Substitutions in a nanobody modelled against a Veillonella flavodoxin family protein

Target, a flavodoxin family protein from uncultured Veillonella sp.: MSTIILYSSLTGNTKSVAEAMASVMPEGTPCVPVKEAPANLGDYDTVFLGFWVDRGTANKEATKLIETLTNKHIVFFATLGMYADSDHARESIEKASALLPNKESL

Starting nanobody (the binder): EVQLVESGGGLVQPGGSLRLSCAASGYTSSPIARGWYRQAPGKGREFVAAIVLAGIEIYADSVKGRFTISRDNSKNTVYLQMNSLRAEDTAVYYCAATDINNPTAKYWGQGTQVTVSS

Predicted starting complex, target first:
Amino acid sequence: MSTIILYSSLTGNTKSVAEAMASVMPEGTPCVPVKEAPANLGDYDTVFLGFWVDRGTANKEATKLIETLTNKHIVFFATLGMYADSDHARESIEKASALLPNKESL
Amino acid sequence: EVQLVESGGGLVQPGGSLRLSCAASGYTSSPIARGWYRQAPGKGREFVAAIVLAGIEIYADSVKGRFTISRDNSKNTVYLQMNSLRAEDTAVYYCAATDINNPTAKYWGQGTQVTVSS
Repeated sequence: MSTIILYSSLTGNTKSVAEAMASVMPEGTPCVPVKEAPANLGDYDTVFLGFWVDRGTANKEATKLIETLTNKHIVFFATLGMYADSDHARESIEKASALLPNKESL
Repeated sequence: EVQLVESGGGLVQPGGSLRLSCAASGYTSSPIARGWYRQAPGKGREFVAAIVLAGIEIYADSVKGRFTISRDNSKNTVYLQMNSLRAEDTAVYYCAATDINNPTAKYWGQGTQVTVSS
């Protein structure tokens, strides 16, 4: 099963969470910034996308990508201020999920 | 500093079940990701399953549908429920974790032996 981790990070918090996730995933799992997403992104079965919360929703860079994602499985994670816990960002993750072209990806 | 202790391994017949536990101590914050790897004699360490922030579960194809990873945050413990065990599941099972404050550091437990044999 092919998996990629993407992150959009402002101060490094989202990047740190993405790297921690990658460290327990299969060896060779890509973990890259959204702006460096590979051209073959659509070929991955599962995409993890991390963003920082901007006024109650995903930040703009992440939002633009979300509106184009059609992968089989999409999993969001988020950071909110000093918190690195998606429970504190639950509302923003729900709003980000609503932007997906295909809700079945969730 | 961070210590992981696995338990629950043992000898079981094909088709049987075992539940592994991994207790963690020494964290300064909640762990981001916890996982299980295994190593059969003469082979490299192989990914089995992981659970990440928000409770998202990831499985190797070879165990999907048979193994279930879970956690109890109040006990800082991760579990691996192994059902429908096969001889090829025989291995030392290792718990792995990473700390958000040091994401390049990966911590390993000592391992627990699982043997599936008639």

The site centred on a target helix bearing Ala20, Met21, Ser23 and Val24, together with the following Met25 and the strand residues Phe48 and Val75. The binder covered this largely hydrophobic surface with its three complementarity-determining regions (CDRs) and part of its framework. Numbering is sequential along each chain. All structures and binding effects described here were computed rather than measured.

In trial 1, when aspartate 99 to tyrosine was introduced into CDR3 of the starting binder, predicted binding improved greatly. Neither residue made steady contact with the target, so the contacts did not explain the gain, although removing a charge may have influenced the loop. Nearby, binder Thr98 exchanged a hydrogen bond to target Ser23 for one to the backbone of target Ala20. This design became the running best.

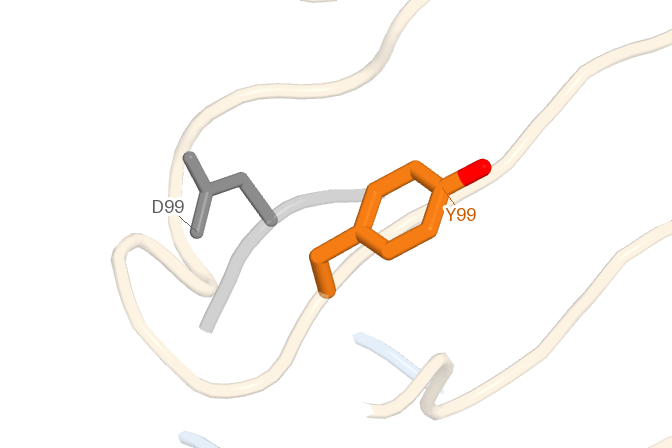
Aspartate 99 to tyrosine, with no target residue close enough to draw; close-ups show old side chains in gray, new ones in orange and target residues in blue. The close-ups each come from a single predicted structure, whose polar contacts are dashed; the description keeps to bonds found in a majority of the models.

Trial 2, valine 52 to tyrosine with isoleucine 58 to glutamate in CDR2, greatly weakened predicted binding. Val52 had rested against target Met21, and Ile58 against Met25 and Phe48. The variant could not be placed reliably on the target and was discarded. Added bulk, a charge on a hydrophobic surface, or both may have been responsible.

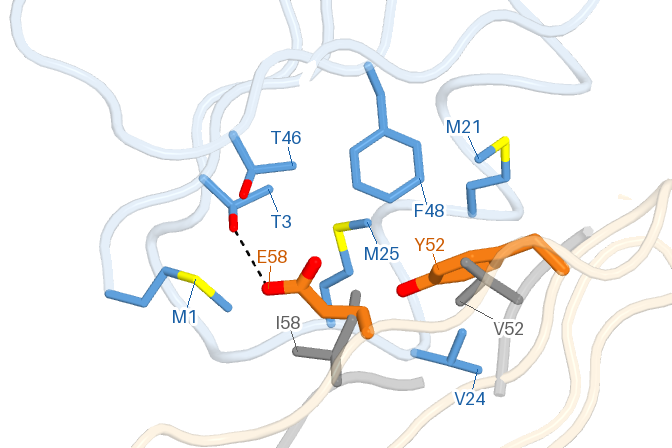
Valine 52 to tyrosine and isoleucine 58 to glutamate, with target residues including Met21, Val24, Met25 and Phe48.

In trial 3, modelled binding after leucine 53 to valine was weaker. This CDR2 leucine had lain against target Met21, Phe48 and Phe77. Valine kept Phe77 and met Val17 but lost the other two, suggesting that it filled the space less well. Leucine was retained.

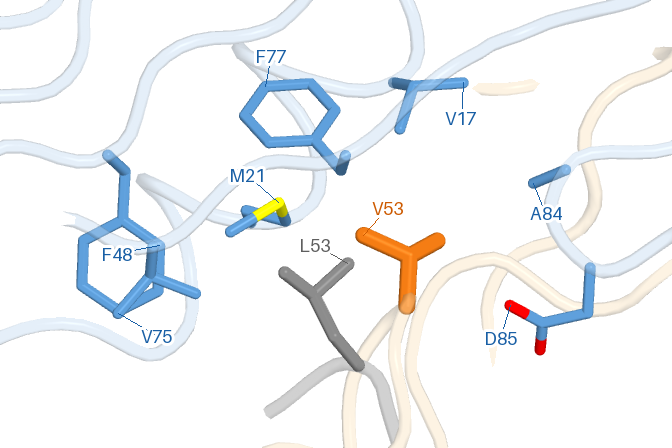
Leucine 53 to valine, with target residues including Val17, Met21, Phe48 and Phe77.

In trial 4, serine 30 to arginine with alanine 33 to valine, both in CDR1, amounted to a predicted gain in binding. Ser30 had only grazed target Asp85, whereas arginine formed a salt bridge and a backbone hydrogen bond with it, despite approaching the like-charged target Arg90. Val33 added target Met21 to the Val24 contact made by alanine. The binder shifted, and its framework Tyr37 lost hydrogen bonds to the backbone of target Val24 and Met25. Charge pairing and fuller packing could each have helped, and both substitutions were carried forward.

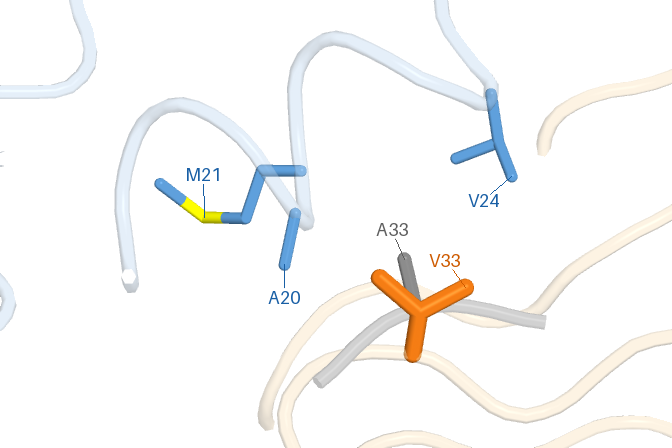
Alanine 33 to valine, with target Ala20, Met21 and Val24.

In trial 5, after lysine 106 to arginine in CDR3, the computed affinity was about the same. Lysine had no steady target contact in the running best. Arginine kept the positive charge and hydrogen-bonded to target Ser23, to little apparent effect, and the running best was unchanged.

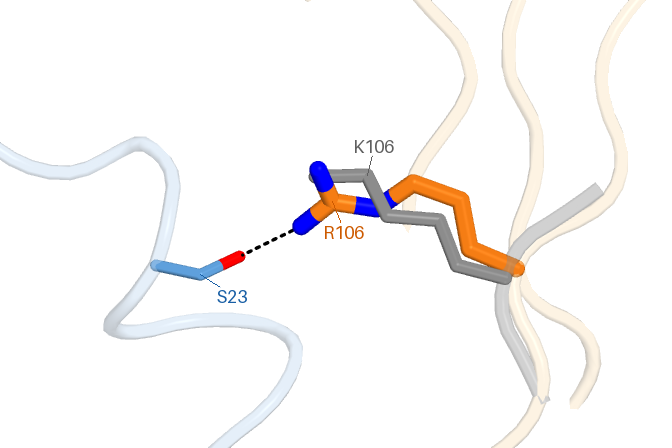
Lysine 106 to arginine, with target Ser23.

In trial 6, with leucine 53 to methionine, the binder was predicted to bind less tightly. Methionine preserved the contacts with target Met21 and Phe77 but lost Phe48, and binder Ile56 parted from target Val75. As with valine, hydrophobic character alone seemed insufficient, pointing to a preference for leucine's shape. The substitution was dropped.

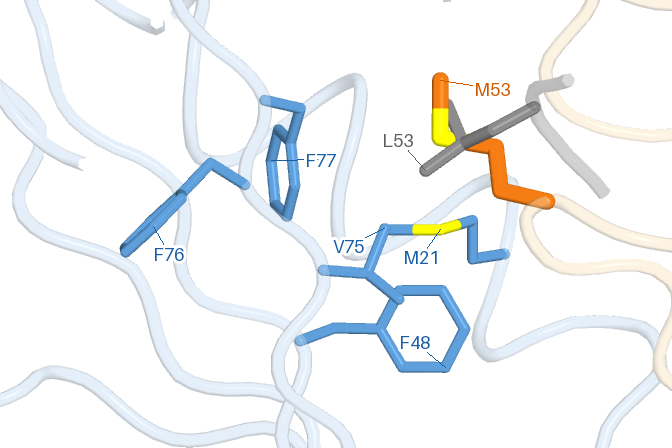
Leucine 53 to methionine, with target residues including Met21, Phe48, Val75 and Phe77.

In trial 7, when proline 31 to isoleucine, glycine 55 to arginine, isoleucine 100 to leucine and lysine 106 to arginine were introduced together, predicted binding improved. Position 31 had no steady target contact before or after. Arg55 in CDR2 hydrogen-bonded to the backbone of target Phe76, where glycine had made no lasting contact. Leu100 in CDR3 kept isoleucine's contact with target Ala84 and added Asn13, while Arg106 bonded to both the side chain and backbone of Ser23.

The binder shifted again, bringing its Leu53 against target Val17 and Ala84 and its Ile58 against Val24. No single substitution could be credited, and arginine 106 alone had been neutral. All four entered the running best.

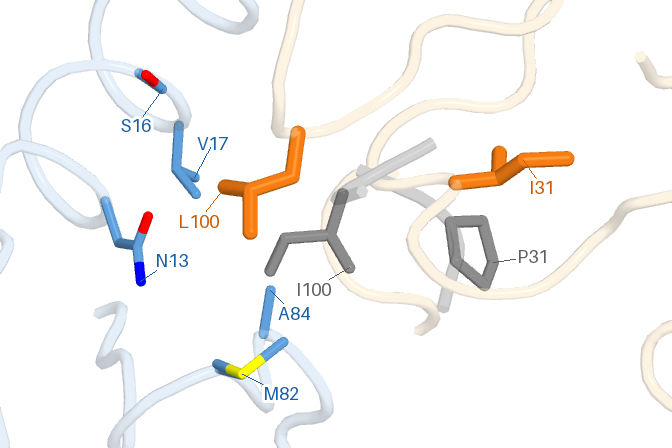
Isoleucine 100 to leucine and proline 31 to isoleucine, with the old binder laid onto the new pose and target residues including Asn13, Val17 and Ala84.

Trial 8, isoleucine 58 to lysine, greatly weakened modelled binding. Lysine touched target Val24 and Met25 just as isoleucine had, but brought a charge to these nonpolar side chains, probably at a cost in lost hydration. Binder Arg106 also lost its bond to the side chain of target Ser23. Isoleucine was retained.

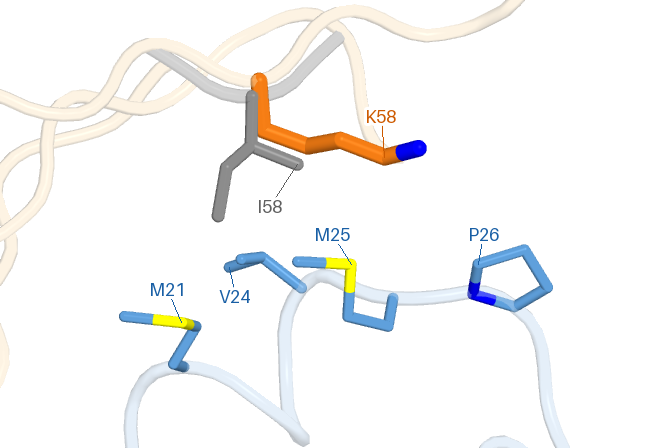
Isoleucine 58 to lysine, with target Met21, Val24, Met25 and Pro26.

In trial 9, predicted binding after leucine 53 to asparagine with isoleucine 58 to valine was weaker. Asparagine kept leucine's contact with target Val17, reached Phe77 and Asp85, and hydrogen-bonded to Ser86 and the backbone of Ala78 and Ala84. Val58 still touched target Val24 and Met25. The new bonds may not have repaid the loss of hydrophobic bulk at one or both positions, and the pair was discarded.

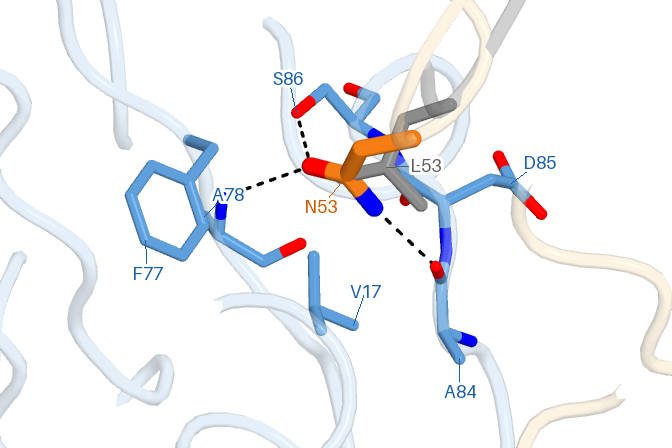
Leucine 53 to asparagine, with target residues including Val17, Ala78, Ala84 and Ser86.

In trial 10, isoleucine 32 to tyrosine with arginine 55 to alanine amounted to a large predicted loss in binding. Ile32 in CDR1 had sat against target Val17 and Ala20, where an aromatic ring might not fit, and alanine could not reproduce arginine's bond to the Phe76 backbone. No reliable binding geometry emerged, and neither substitution was kept.

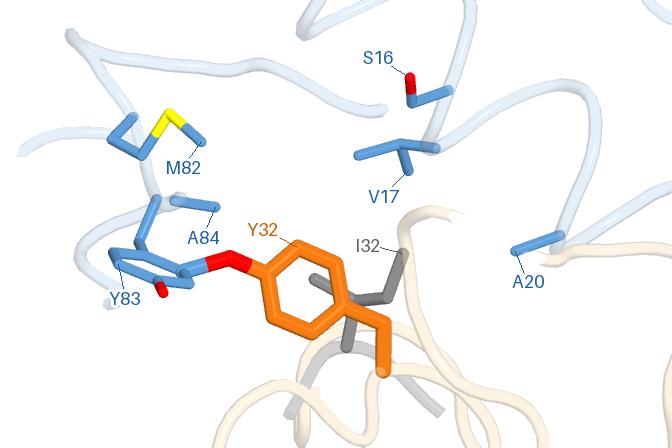
Isoleucine 32 to tyrosine, with target residues including Ser16, Val17, Ala20 and Ala84.

In trial 11, after arginine 55 to glutamate with threonine 98 to leucine, the computed affinity was lower. Glutamate, which cannot donate a hydrogen bond when charged, lost the link to target Phe76 and only brushed Arg90. Leu98 settled against target Ala20, which threonine had scarcely reached. The lost bond may have outweighed this packing, and the running best stood.

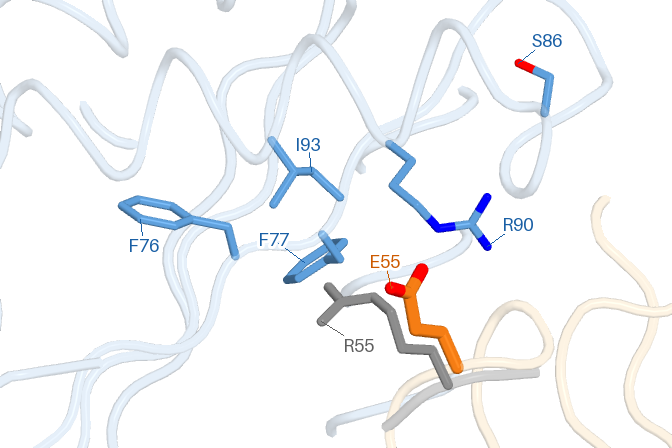
Arginine 55 to glutamate, with target residues including Phe76, Phe77 and Arg90.

In trial 12, with arginine 106 to glycine, the binder was predicted to bind less tightly. The hydrogen bonds to target Ser23 disappeared and nothing replaced them. Since lysine and arginine had earlier performed alike, a long basic side chain may have mattered more than those particular bonds, and glycine may also have loosened the loop. Arginine was retained.

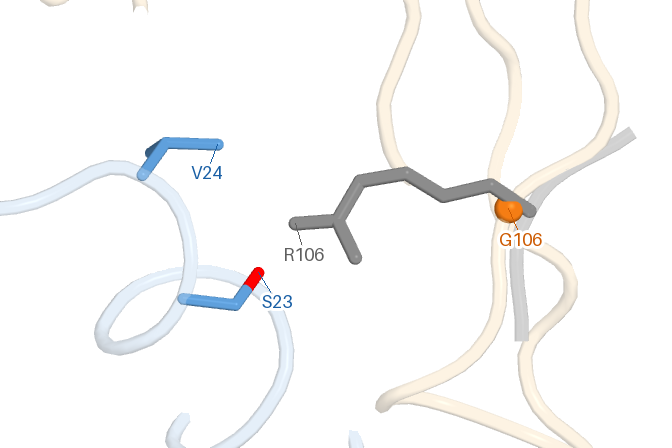
Arginine 106 to glycine, with target Ser23 and Val24.

In trial 13, when alanine 54 to glycine and arginine 106 to valine were introduced, predicted binding weakened greatly. Position 54 made no steady target contact in either form. Valine lost the bonds to target Ser23, and binder Pro103 parted from target Glu19. Extra flexibility in CDR2 may have compounded the loss of arginine, and both substitutions were dropped.

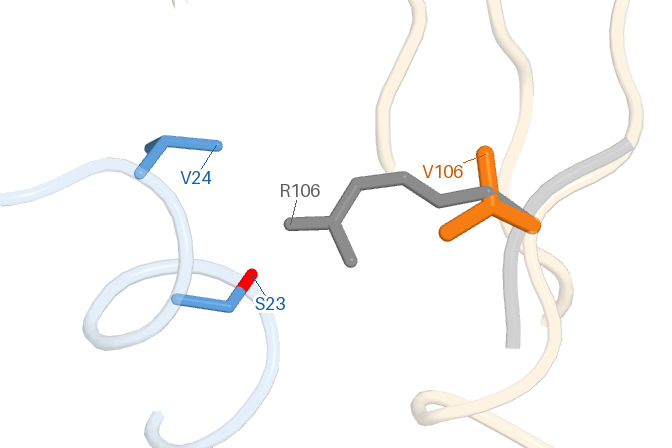
Arginine 106 to valine, with target Ser23 and Val24.

Trial 14, combining valine 33 to isoleucine, leucine 53 to serine, arginine 55 to lysine and threonine 98 to serine, weakened modelled binding. Ile33 met target Ala20 more fully than valine had, while Ser98 lost threonine's marginal contact there. Ser53 replaced packing against target Val17 and Ala84 with hydrogen bonds to the Ala84 and Ser86 backbone, and Lys55 left Phe76 for a salt bridge with Asp87. Binder Ile56 and Leu100 lost target Val75 and Asn13, respectively. New polar contacts again seemed not to compensate for lost packing, and the set was discarded.

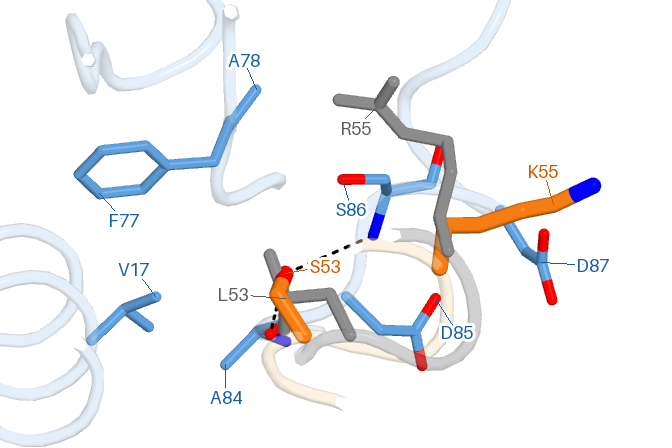
Leucine 53 to serine and arginine 55 to lysine, with target residues including Val17, Ala84, Ser86 and Asp87.

In trial 15, predicted binding after valine 33 to alanine, valine 52 to isoleucine, isoleucine 58 to lysine and threonine 98 to valine was much weaker. Val33 and Thr98 had lightly touched target Ala20, Val52 had contacted Met21, and Ile58 had covered Val24 and Met25. The variant's position on the target was uncertain, and it was set aside. Lysine 58, very unfavorable alone, was a plausible cause.

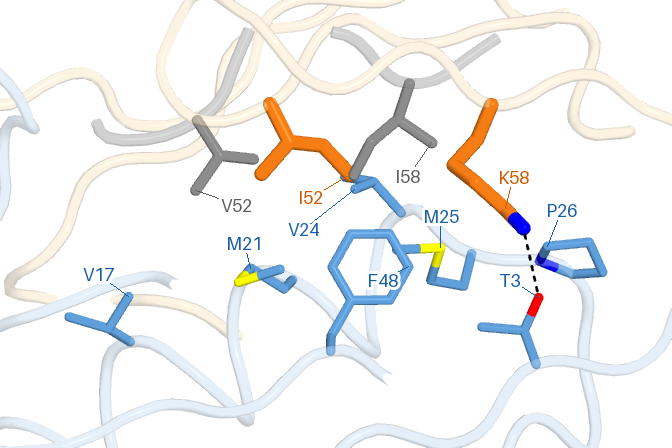
Isoleucine 58 to lysine and valine 52 to isoleucine, with target residues including Met21, Val24 and Met25.

In trial 16, arginine 55 to glutamine with proline 103 to tryptophan amounted to a predicted loss in binding. Gln55 bonded to the backbone of target Ala78 instead of Phe76 and touched Ile93. Pro103 in CDR3 had lain along target Ser16, Glu19 and Ala20; tryptophan gave up Ser16, reached Ser23 and hydrogen-bonded to Glu19. The contacts offered no clear explanation, though proline's rigidity may have been useful. Neither substitution was kept.

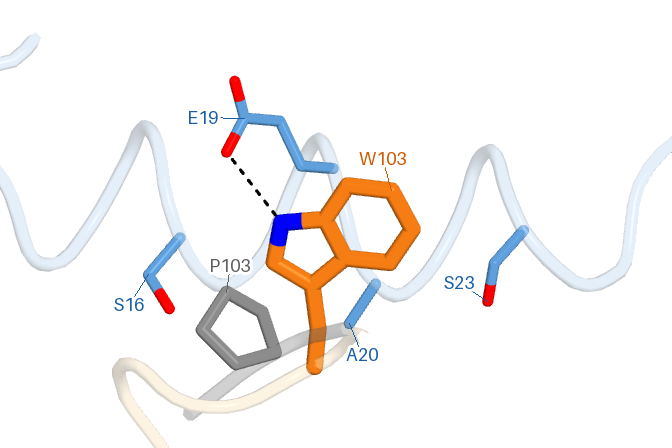
Proline 103 to tryptophan, with target Ser16, Glu19, Ala20 and Ser23.

In trial 17, after valine 33 to alanine with arginine 55 to isoleucine, the computed affinity was much lower, and the complex could not be modelled with confidence. Alanine shortened a side chain that had just reached target Ala20, and isoleucine had no polar group to bond with the Phe76 backbone. Either could have contributed, and the running best was unchanged.

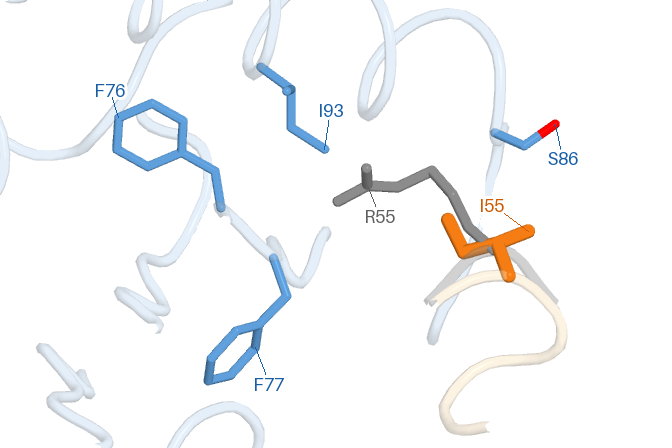
Arginine 55 to isoleucine, with target Phe76, Phe77, Ser86 and Ile93.

The best design overall was that of trial 7, which had a confidently modelled interface and was predicted to bind far better than the start. It carried Arg30, Ile31, Val33, Arg55, Tyr99, Leu100 and Arg106.

Final nanobody: EVQLVESGGGLVQPGGSLRLSCAASGYTSRIIVRGWYRQAPGKGREFVAAIVLARIEIYADSVKGRFTISRDNSKNTVYLQMNSLRAEDTAVYYCAATYLNNPTARYWGQGTQVTVSS

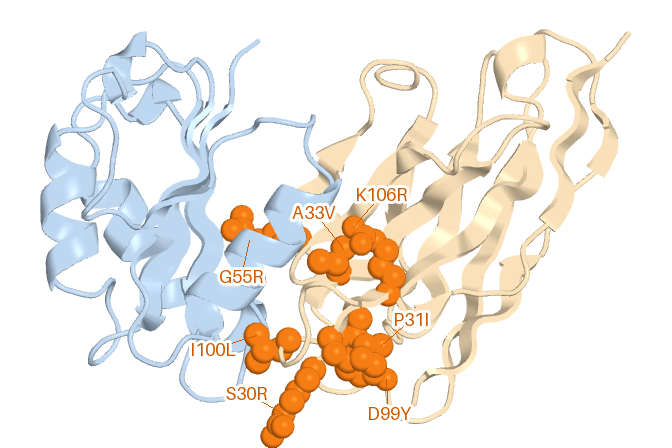
The final complex, with the target in pale blue, the binder in pale orange and side chains differing from the start as orange spheres.

Taken together, the predictions favored a core of medium-sized aliphatic side chains: binder Ile32 against target Val17 and Ala20, Val52 against Met21, Leu53 against Val17 and Ala84, Ile56 against Val75, and Ile58 against Val24 and Met25. Binder Phe47, Leu100 and Pro103 extended this cover along the helix. Around the core, they favored long basic side chains, with binder Arg55 bonding to the target Phe76 backbone, Arg106 to Ser23, and framework Lys75 pairing with Asp87, although position 75 was never varied and position 55 never varied alone. Tyrosine was strongly preferred to aspartate at binder position 99 despite lacking a steady contact.

The predictions argued most directly against lysine at binder position 58, valine or methionine at 53, and glycine at 106. Combined substitutions further suggested avoiding acidic residues at 58, aromatic rings at 32 and 52, replacement of Arg55, and the exchange of hydrophobic packing at 53 for extra hydrogen bonds.